# Side-chain swaps in a minibinder against a four helix bundle protein

The target is a four helix bundle protein.

Target sequence: MEDVRSRNRNRFEDLEVWSKSHKLTLEIYKITNKFPNEEKFRLGDQLRRSTASIATNIVEGNSRKYRKEFLQFLNMARSSLEETKYHLLLARDLGYLSLKSYTELHLNCEEIGKMLASLTRYLKS

Starting binder sequence: EEFRRFSDEEVASLSPRNRALYREDLATVEEYRRKHGGSPAGRRWLRYLRRVFNQTHEAALWLARQ

This is the structural model for those sequences.
Amino acid sequence: MEDVRSRNRNRFEDLEVWSKSHKLTLEIYKITNKFPNEEKFRLGDQLRRSTASIATNIVEGNSRKYRKEFLQFLNMARSSLEETKYHLLLARDLGYLSLKSYTELHLNCEEIGKMLASLTRYLKS
Amino acid sequence: EEFRRFSDEEVASLSPRNRALYREDLATVEEYRRKHGGSPAGRRWLRYLRRVFNQTHEAALWLARQ
């Protein structure tokens, strides 16, 4: 018999899109830690903030009572994702990311984007 | 439509960081082309990799010459 609490397991940790966004954030912290010291608190900090904002917007949206509030936070997460994509491209072009690292991180961003779009469509249906 | 191959002089003009990156990225794309270049999906990805590679390293070379 399933525990009644499992019906209320819409915790943000149960969301695949959050899990992927959190993992991306951890990878960004690791990679930006290797940036030149002067960039850690400039481009590195900007990249860390925009990436973490994807996950925090999912968390905050998931905590809201109303579906349209969740949708607003998902739109902000999608905006933070686009900002992250630009910061990754900039880091690449400045020579701070290898082609392999950049393309792997970019693929992760694209996957999260698809998940955000799917969750948005689900909530609107 | 090809990965931009730099001459020895062009490579020497890059900063040490960008020179190392150029060589690492070139090895990456050569390995991927060898492993995946025979499939339509692999060729599509190679076109993307070529665009990224060329943009990155042409920008690095342009900056080195200013």

Every structure described here, and every gain, loss or lack of effect, is computed rather than measured.

## The target loop and its flanking helices

The first step swaps L to F at position 21, in the binder's second helix. Predicted affinity falls sharply. In the starting design, L21 rests against G95 and S98 of a target loop, whereas with F21 the binder cannot be placed on the target with confidence. There are thus no new contacts to examine, although the larger, rigid ring may fit poorly so close to the loop. The starting design remains the reference, the best design so far, on which each step is made and against which it is judged.

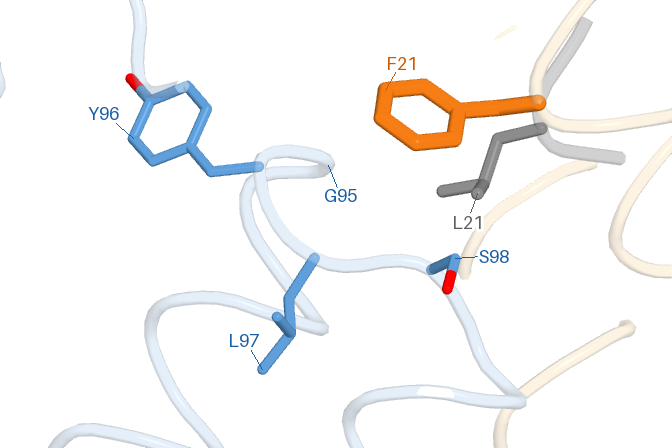
The swap of L to F at binder position 21, with the old side chain in gray, the new one in orange and target residues G95, Y96, L97 and S98 in blue. These views use one predicted model apiece and draw its polar contacts as dashes; the discussion ignores those that don't recur across predictions.

Next comes T to N at position 56, in the binder's third helix, a swap expected to hurt binding severely. T56 both hydrogen bonds to the target's R92 and lies against it, while the variant yields no reliable model of the complex. Asparagine can also form hydrogen bonds, so the compact, branched shape of threonine may matter as much as its polarity. T56 stays.

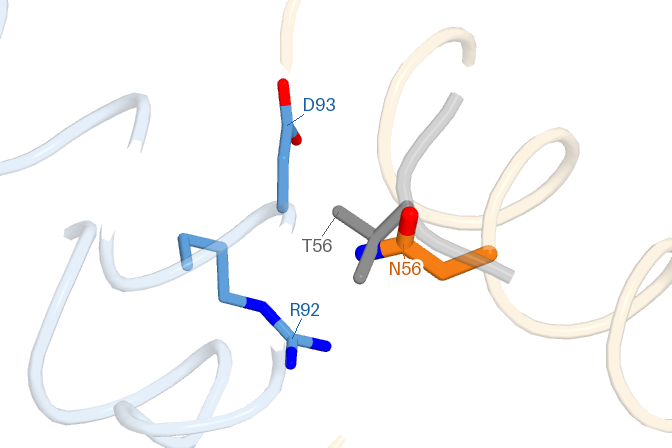
T to N at binder position 56, beside target R92 and D93.

With Y to F at position 48, also in the third helix, predicted affinity rises. Y48 only grazes the target's Y102, T103 and H106, but F48 settles against T103 and H106. The two side chains differ by a single hydroxyl, and removing it plausibly lets the ring lie on the target helix without burying a polar group. This variant becomes the reference.

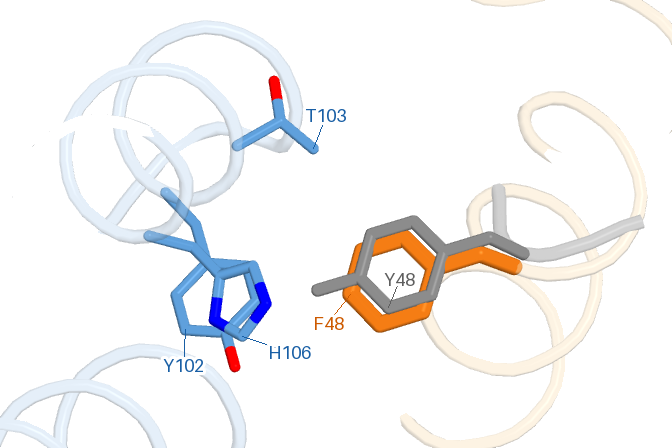
Y to F at binder position 48, with target Y102, T103 and H106.

The following step combines R to I at position 17 with V to D at position 52, and predicted affinity drops steeply. In the reference, the binder's R17 skims target L94, G95 and Y96, while V52 nestles among target R92, L99 and Y102. No dependable arrangement emerges for the variant. Placing a carboxylate in the largely nonpolar surroundings of V52 is a likely cost, but the effects of the two swaps cannot be separated. Neither is kept.

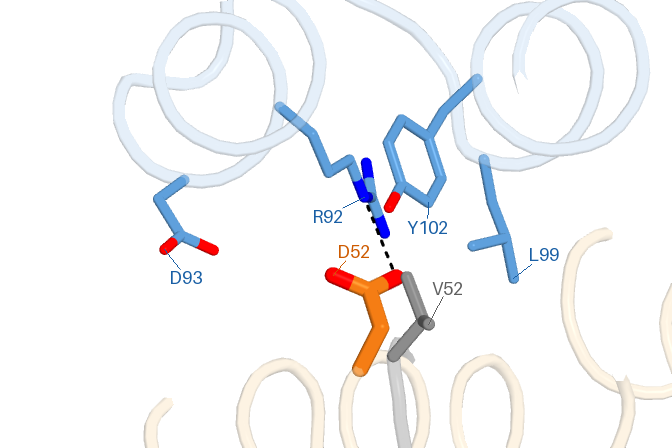
V to D at binder position 52, among target R92, D93, L99 and Y102.

## Polar contacts with the target backbone and R92

Swapping D to N at position 25 leaves predicted affinity about the same. Both side chains lie against the target's L99 and hydrogen bond to its backbone, but the neutral amide gives up the salt bridge from D25 to target R92. Elsewhere, the binder's A59 gains contact with target D93, its Q55 loses a hydrogen bond to that residue, and its F53 draws away from L99. Either these changes offset one another or the salt bridge contributes little. The reference retains D25.

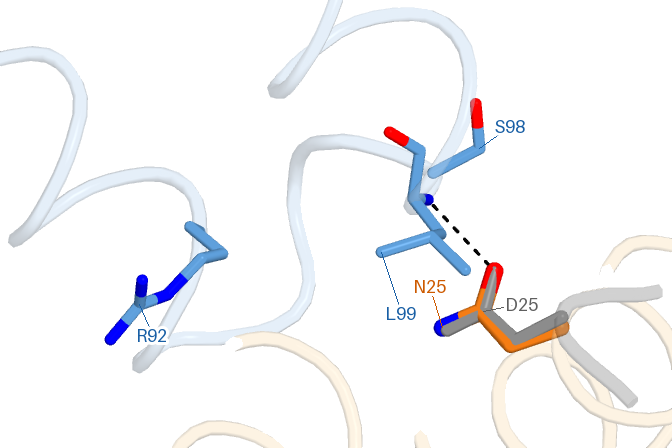
D to N at binder position 25, near target R92, S98 and L99.

Two swaps then enter together, N to H at position 18 and R to E at position 50. The pair is expected to help binding greatly. N18 has no lasting contact with the target, whereas H18 hydrogen bonds to the backbone of D93 and G95 and leans on L94 and G95. Its neighbors in the binder also engage more fully, R17 with target P36 and G95, and L21 with target L97. The binder meanwhile loses the salt bridge from D25 to R92, the contact of F53 with L99 and the hydrogen bond from Q55 to D93.

Histidine offers polar nitrogens on a flat ring, which suits exposed backbone at the end of a helix. The contacts therefore point to H18, since position 50 has no steady partner on the target before or after, but a contribution from the charge reversal cannot be excluded. Both swaps pass into the reference.

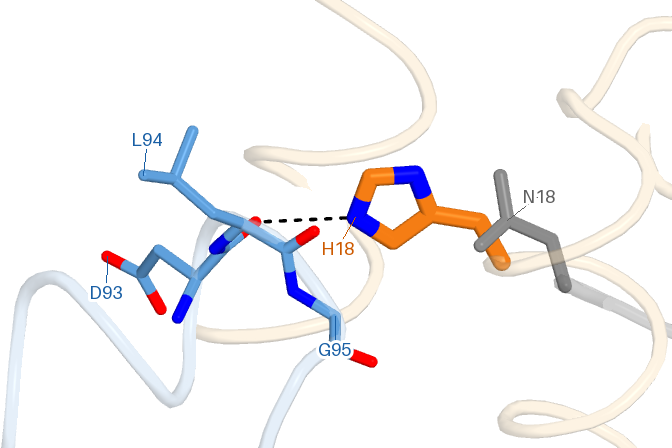
N to H at binder position 18, alongside target D93, L94 and G95.

When the swap is H to L at position 18, predicted affinity falls. The leucine side chain cannot make the hydrogen bonds to the backbone of target D93 and G95, and it merely brushes L94 and G95. The binder's R17 gains a hydrogen bond to the G95 backbone but no longer packs against P36 and G95, and L21 loses target L97. This single swap supports a role for the histidine that a nonpolar residue of similar size does not fill, and H18 is retained.

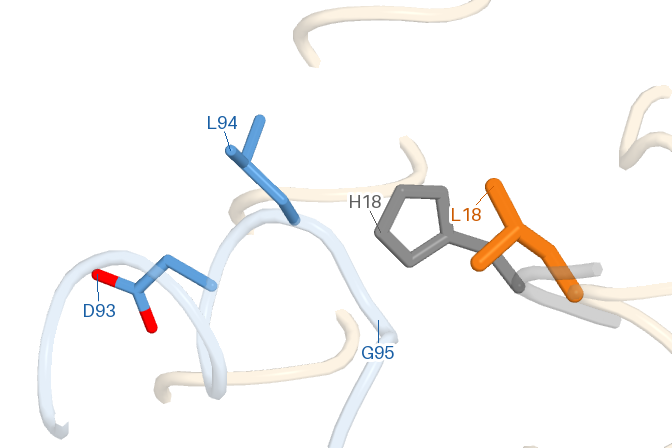
H to L at binder position 18, with target D93, L94 and G95.

The next step pairs D to N at position 25 with Q to E at position 55. Predicted affinity rises. N25 preserves the packing and backbone hydrogen bond at target L99, while E55 forms a salt bridge with target R92 where Q55 has a hydrogen bond. The binder's L21 slips off target L97. Because N25 alone makes little difference in an earlier background, the new charge pair is a reasonable explanation, although the swaps may cooperate by moving a negative charge to a better location near R92. Both are carried forward.

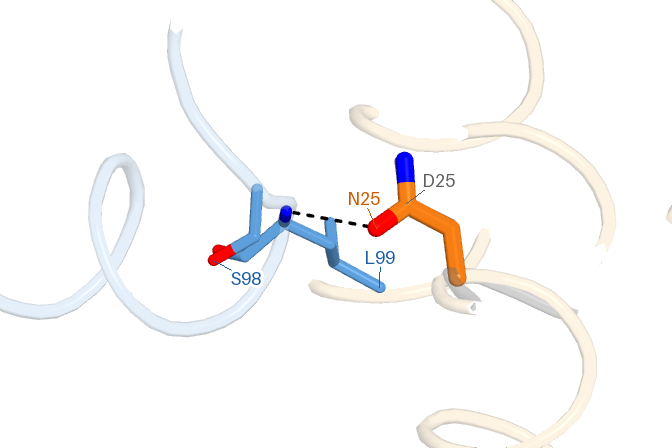
D to N at binder position 25, next to target S98 and L99.

## The binder's second and third helices

Changing R to H at position 17 along with F to M at position 53 brings a large fall in predicted affinity. R17 stretches across target P36, G95 and Y96, but the shorter H17 reaches only G95, touching it and hydrogen bonding to its backbone. The adjacent H18 loses its own bond to G95 and its packing against L94. M53 sits more closely on target L99 than F53 does. Disruption along the loop may outweigh that closer fit, though neither swap is tested alone, and the reference stands.

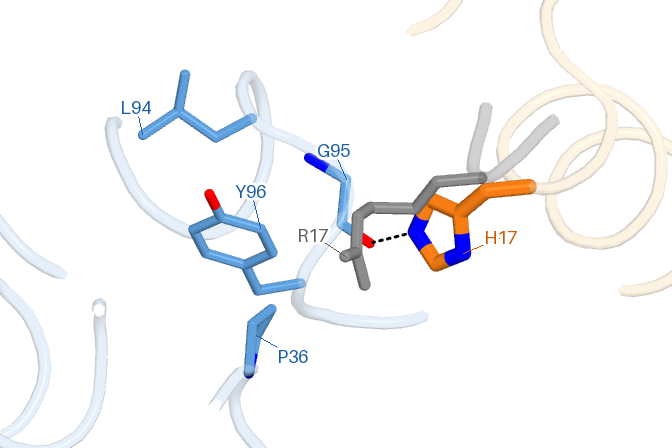
R to H at binder position 17, with target P36, L94, G95 and Y96.

A swap of E to A at position 58 is expected neither to help nor to hurt appreciably. Although the position belongs to the binder's third helix, neither side chain holds a contact with the target, which is consistent with its charge being dispensable. The swap is not adopted.

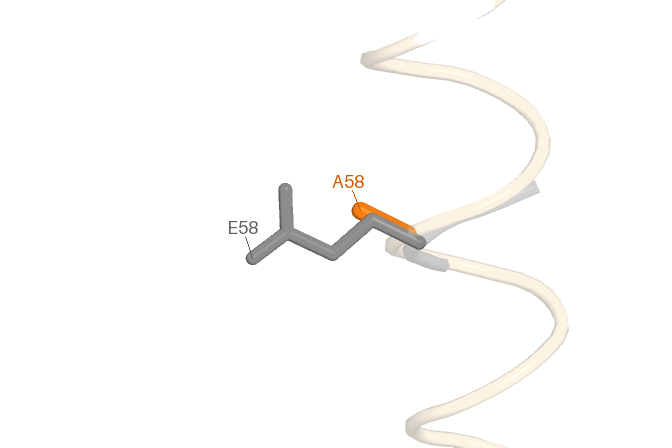
E to A at binder position 58, with no target residue near enough to be drawn.

In the next step, F to A at position 48 accompanies V to E at position 52, and predicted affinity falls far below that of the reference. A48 loses the hold that F48 has on target T103 and H106. E52 hydrogen bonds to T103 but gives up the packing of V52 against R92, L99, Y102 and T103, and the binder's T28 also parts from L99. A hydrogen bond seems a poor exchange for so much nonpolar contact. Both acidic replacements of V52 belong to much poorer designs, though each comes with a second swap. F48 and V52 remain.

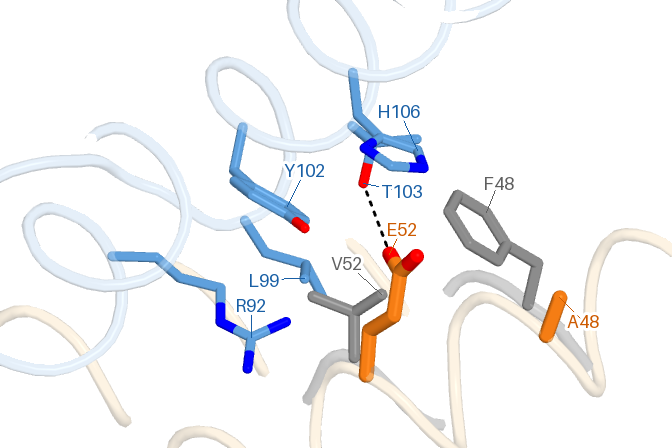
V to E at binder position 52 and F to A at position 48, with target R92, L99, Y102, T103 and H106.

Together, N to D at position 25 and F to I at position 53 are expected to hurt binding badly. D25 forms a salt bridge with target R92 but lacks the packing and backbone hydrogen bond that N25 makes at L99, and the binder's E55 loses its own bridge to R92. The binder's L21 also leaves S98, and V52 leaves T103. In return, I53 presses on L99, which F53 hardly reaches, and T56 hydrogen bonds to target D93. One reading is that two binder carboxylates compete for the same arginine, but I53 may share responsibility. The reference is unchanged.

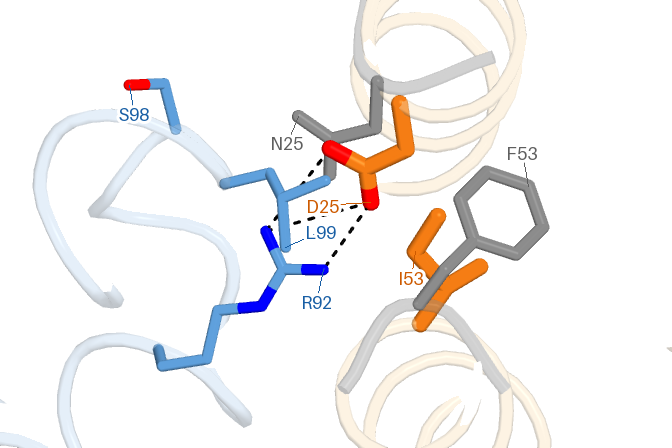
N to D at binder position 25 and F to I at position 53, near target R92, S98 and L99.

Another step introduces R to V at position 17 and F to W at position 53. Predicted affinity falls heavily. V17 keeps contact with target G95 but not with P36 or Y96, W53 touches target L99 as lightly as F53 does, and the binder's T28 loses L99. The result fits a need for a long side chain at position 17, although the bulk of tryptophan could also disturb the binder's helices. Both swaps are discarded.

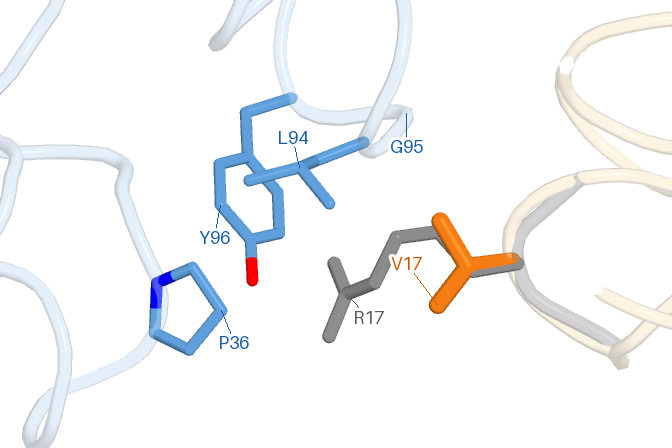
R to V at binder position 17, beside target P36, L94, G95 and Y96.

With L to I at position 21 and F to W at position 48, predicted affinity goes down. Locally, little appears lost: I21 adds target L97 to the G95 and S98 contacts of L21, and W48 covers target T103 and H106 as F48 does. The binder's H18 even gains a hydrogen bond to the L94 backbone. However, T28 separates from target L99, and L49 and V52 from T103, suggesting that the altered shapes shift the fit of the surrounding surface. The reference keeps L21 and F48.

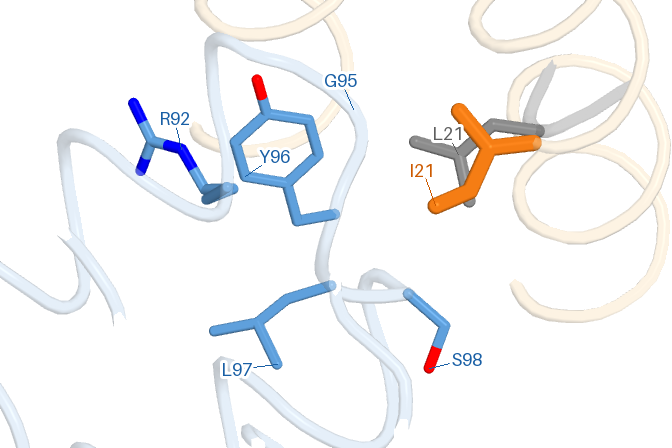
L to I at binder position 21, with target R92, G95, Y96, L97 and S98.

## The rim of the interface and beyond

Swapping W to Y at position 45 and L to M at position 63 leaves predicted affinity essentially level. W45 lies on target T103 and L107, while Y45 keeps the L107 contact and hydrogen bonds to T103. Position 63 stays marginal, with L63 grazing target D93 and L94 and M63 only D93. The binder's H18 loses its hydrogen bond to the G95 backbone, so gains and losses may cancel. Neither swap is taken up.

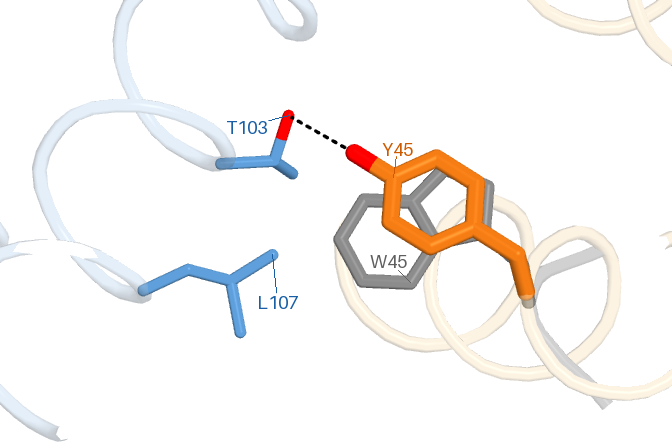
W to Y at binder position 45, beside target T103 and L107.

For E to R at position 2 combined with E to A at position 58, predicted affinity holds steady. Position 2 lies in a binder loop, and neither it nor position 58 makes a persistent contact with the target before or after. Charge at these sites appears to matter little, and the reference stays as it is.

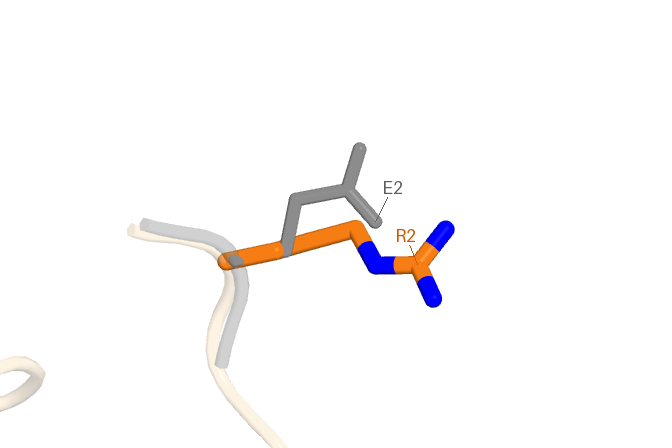
E to R at binder position 2, with no target residue close enough to appear.

## The interface as a whole

The best design overall carries N to H at position 18, D to N at position 25, Y to F at position 48, R to E at position 50 and Q to E at position 55. Its predicted affinity is far above that of the starting design, and its interface is modelled with confidence.

Final binder sequence: EEFRRFSDEEVASLSPRHRALYRENLATVEEYRRKHGGSPAGRRWLRFLERVFNETHEAALWLARQ

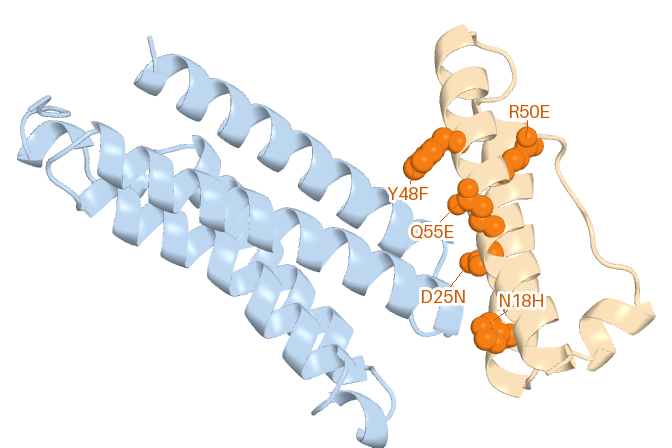
The final complex, with the target in pale blue, the binder in pale orange and the side chains that differ from the start as orange spheres.

On the binder's second helix, the predictions favor side chains that follow the target's loop and satisfy its exposed backbone. These are a long R17 spanning target P36, G95 and Y96, a histidine at position 18 bonding to the backbone of D93 and G95, a leucine at position 21 against G95 and S98, and a neutral N25 at the backbone of L99, with T28 packing alongside.

On the third helix, they favor a closely fitted nonpolar surface, in which F48, L49 and V52 together cover target L99, Y102, T103 and H106. An aromatic residue at position 45 reaches L107, with either tryptophan or tyrosine apparently tolerated. Target R92 seems best served by the binder's T56 and a single acidic partner, E55, while A59 rests on target D93.

The predictions argue most directly against leucine at binder position 18, phenylalanine at 21, tyrosine at 48 and asparagine at 56. With less certainty, because the evidence comes from paired swaps, they also discourage shortening R17, replacing F53, putting alanine or tryptophan at position 48 or isoleucine at 21, placing an acid at 52, and restoring D25 once E55 is present.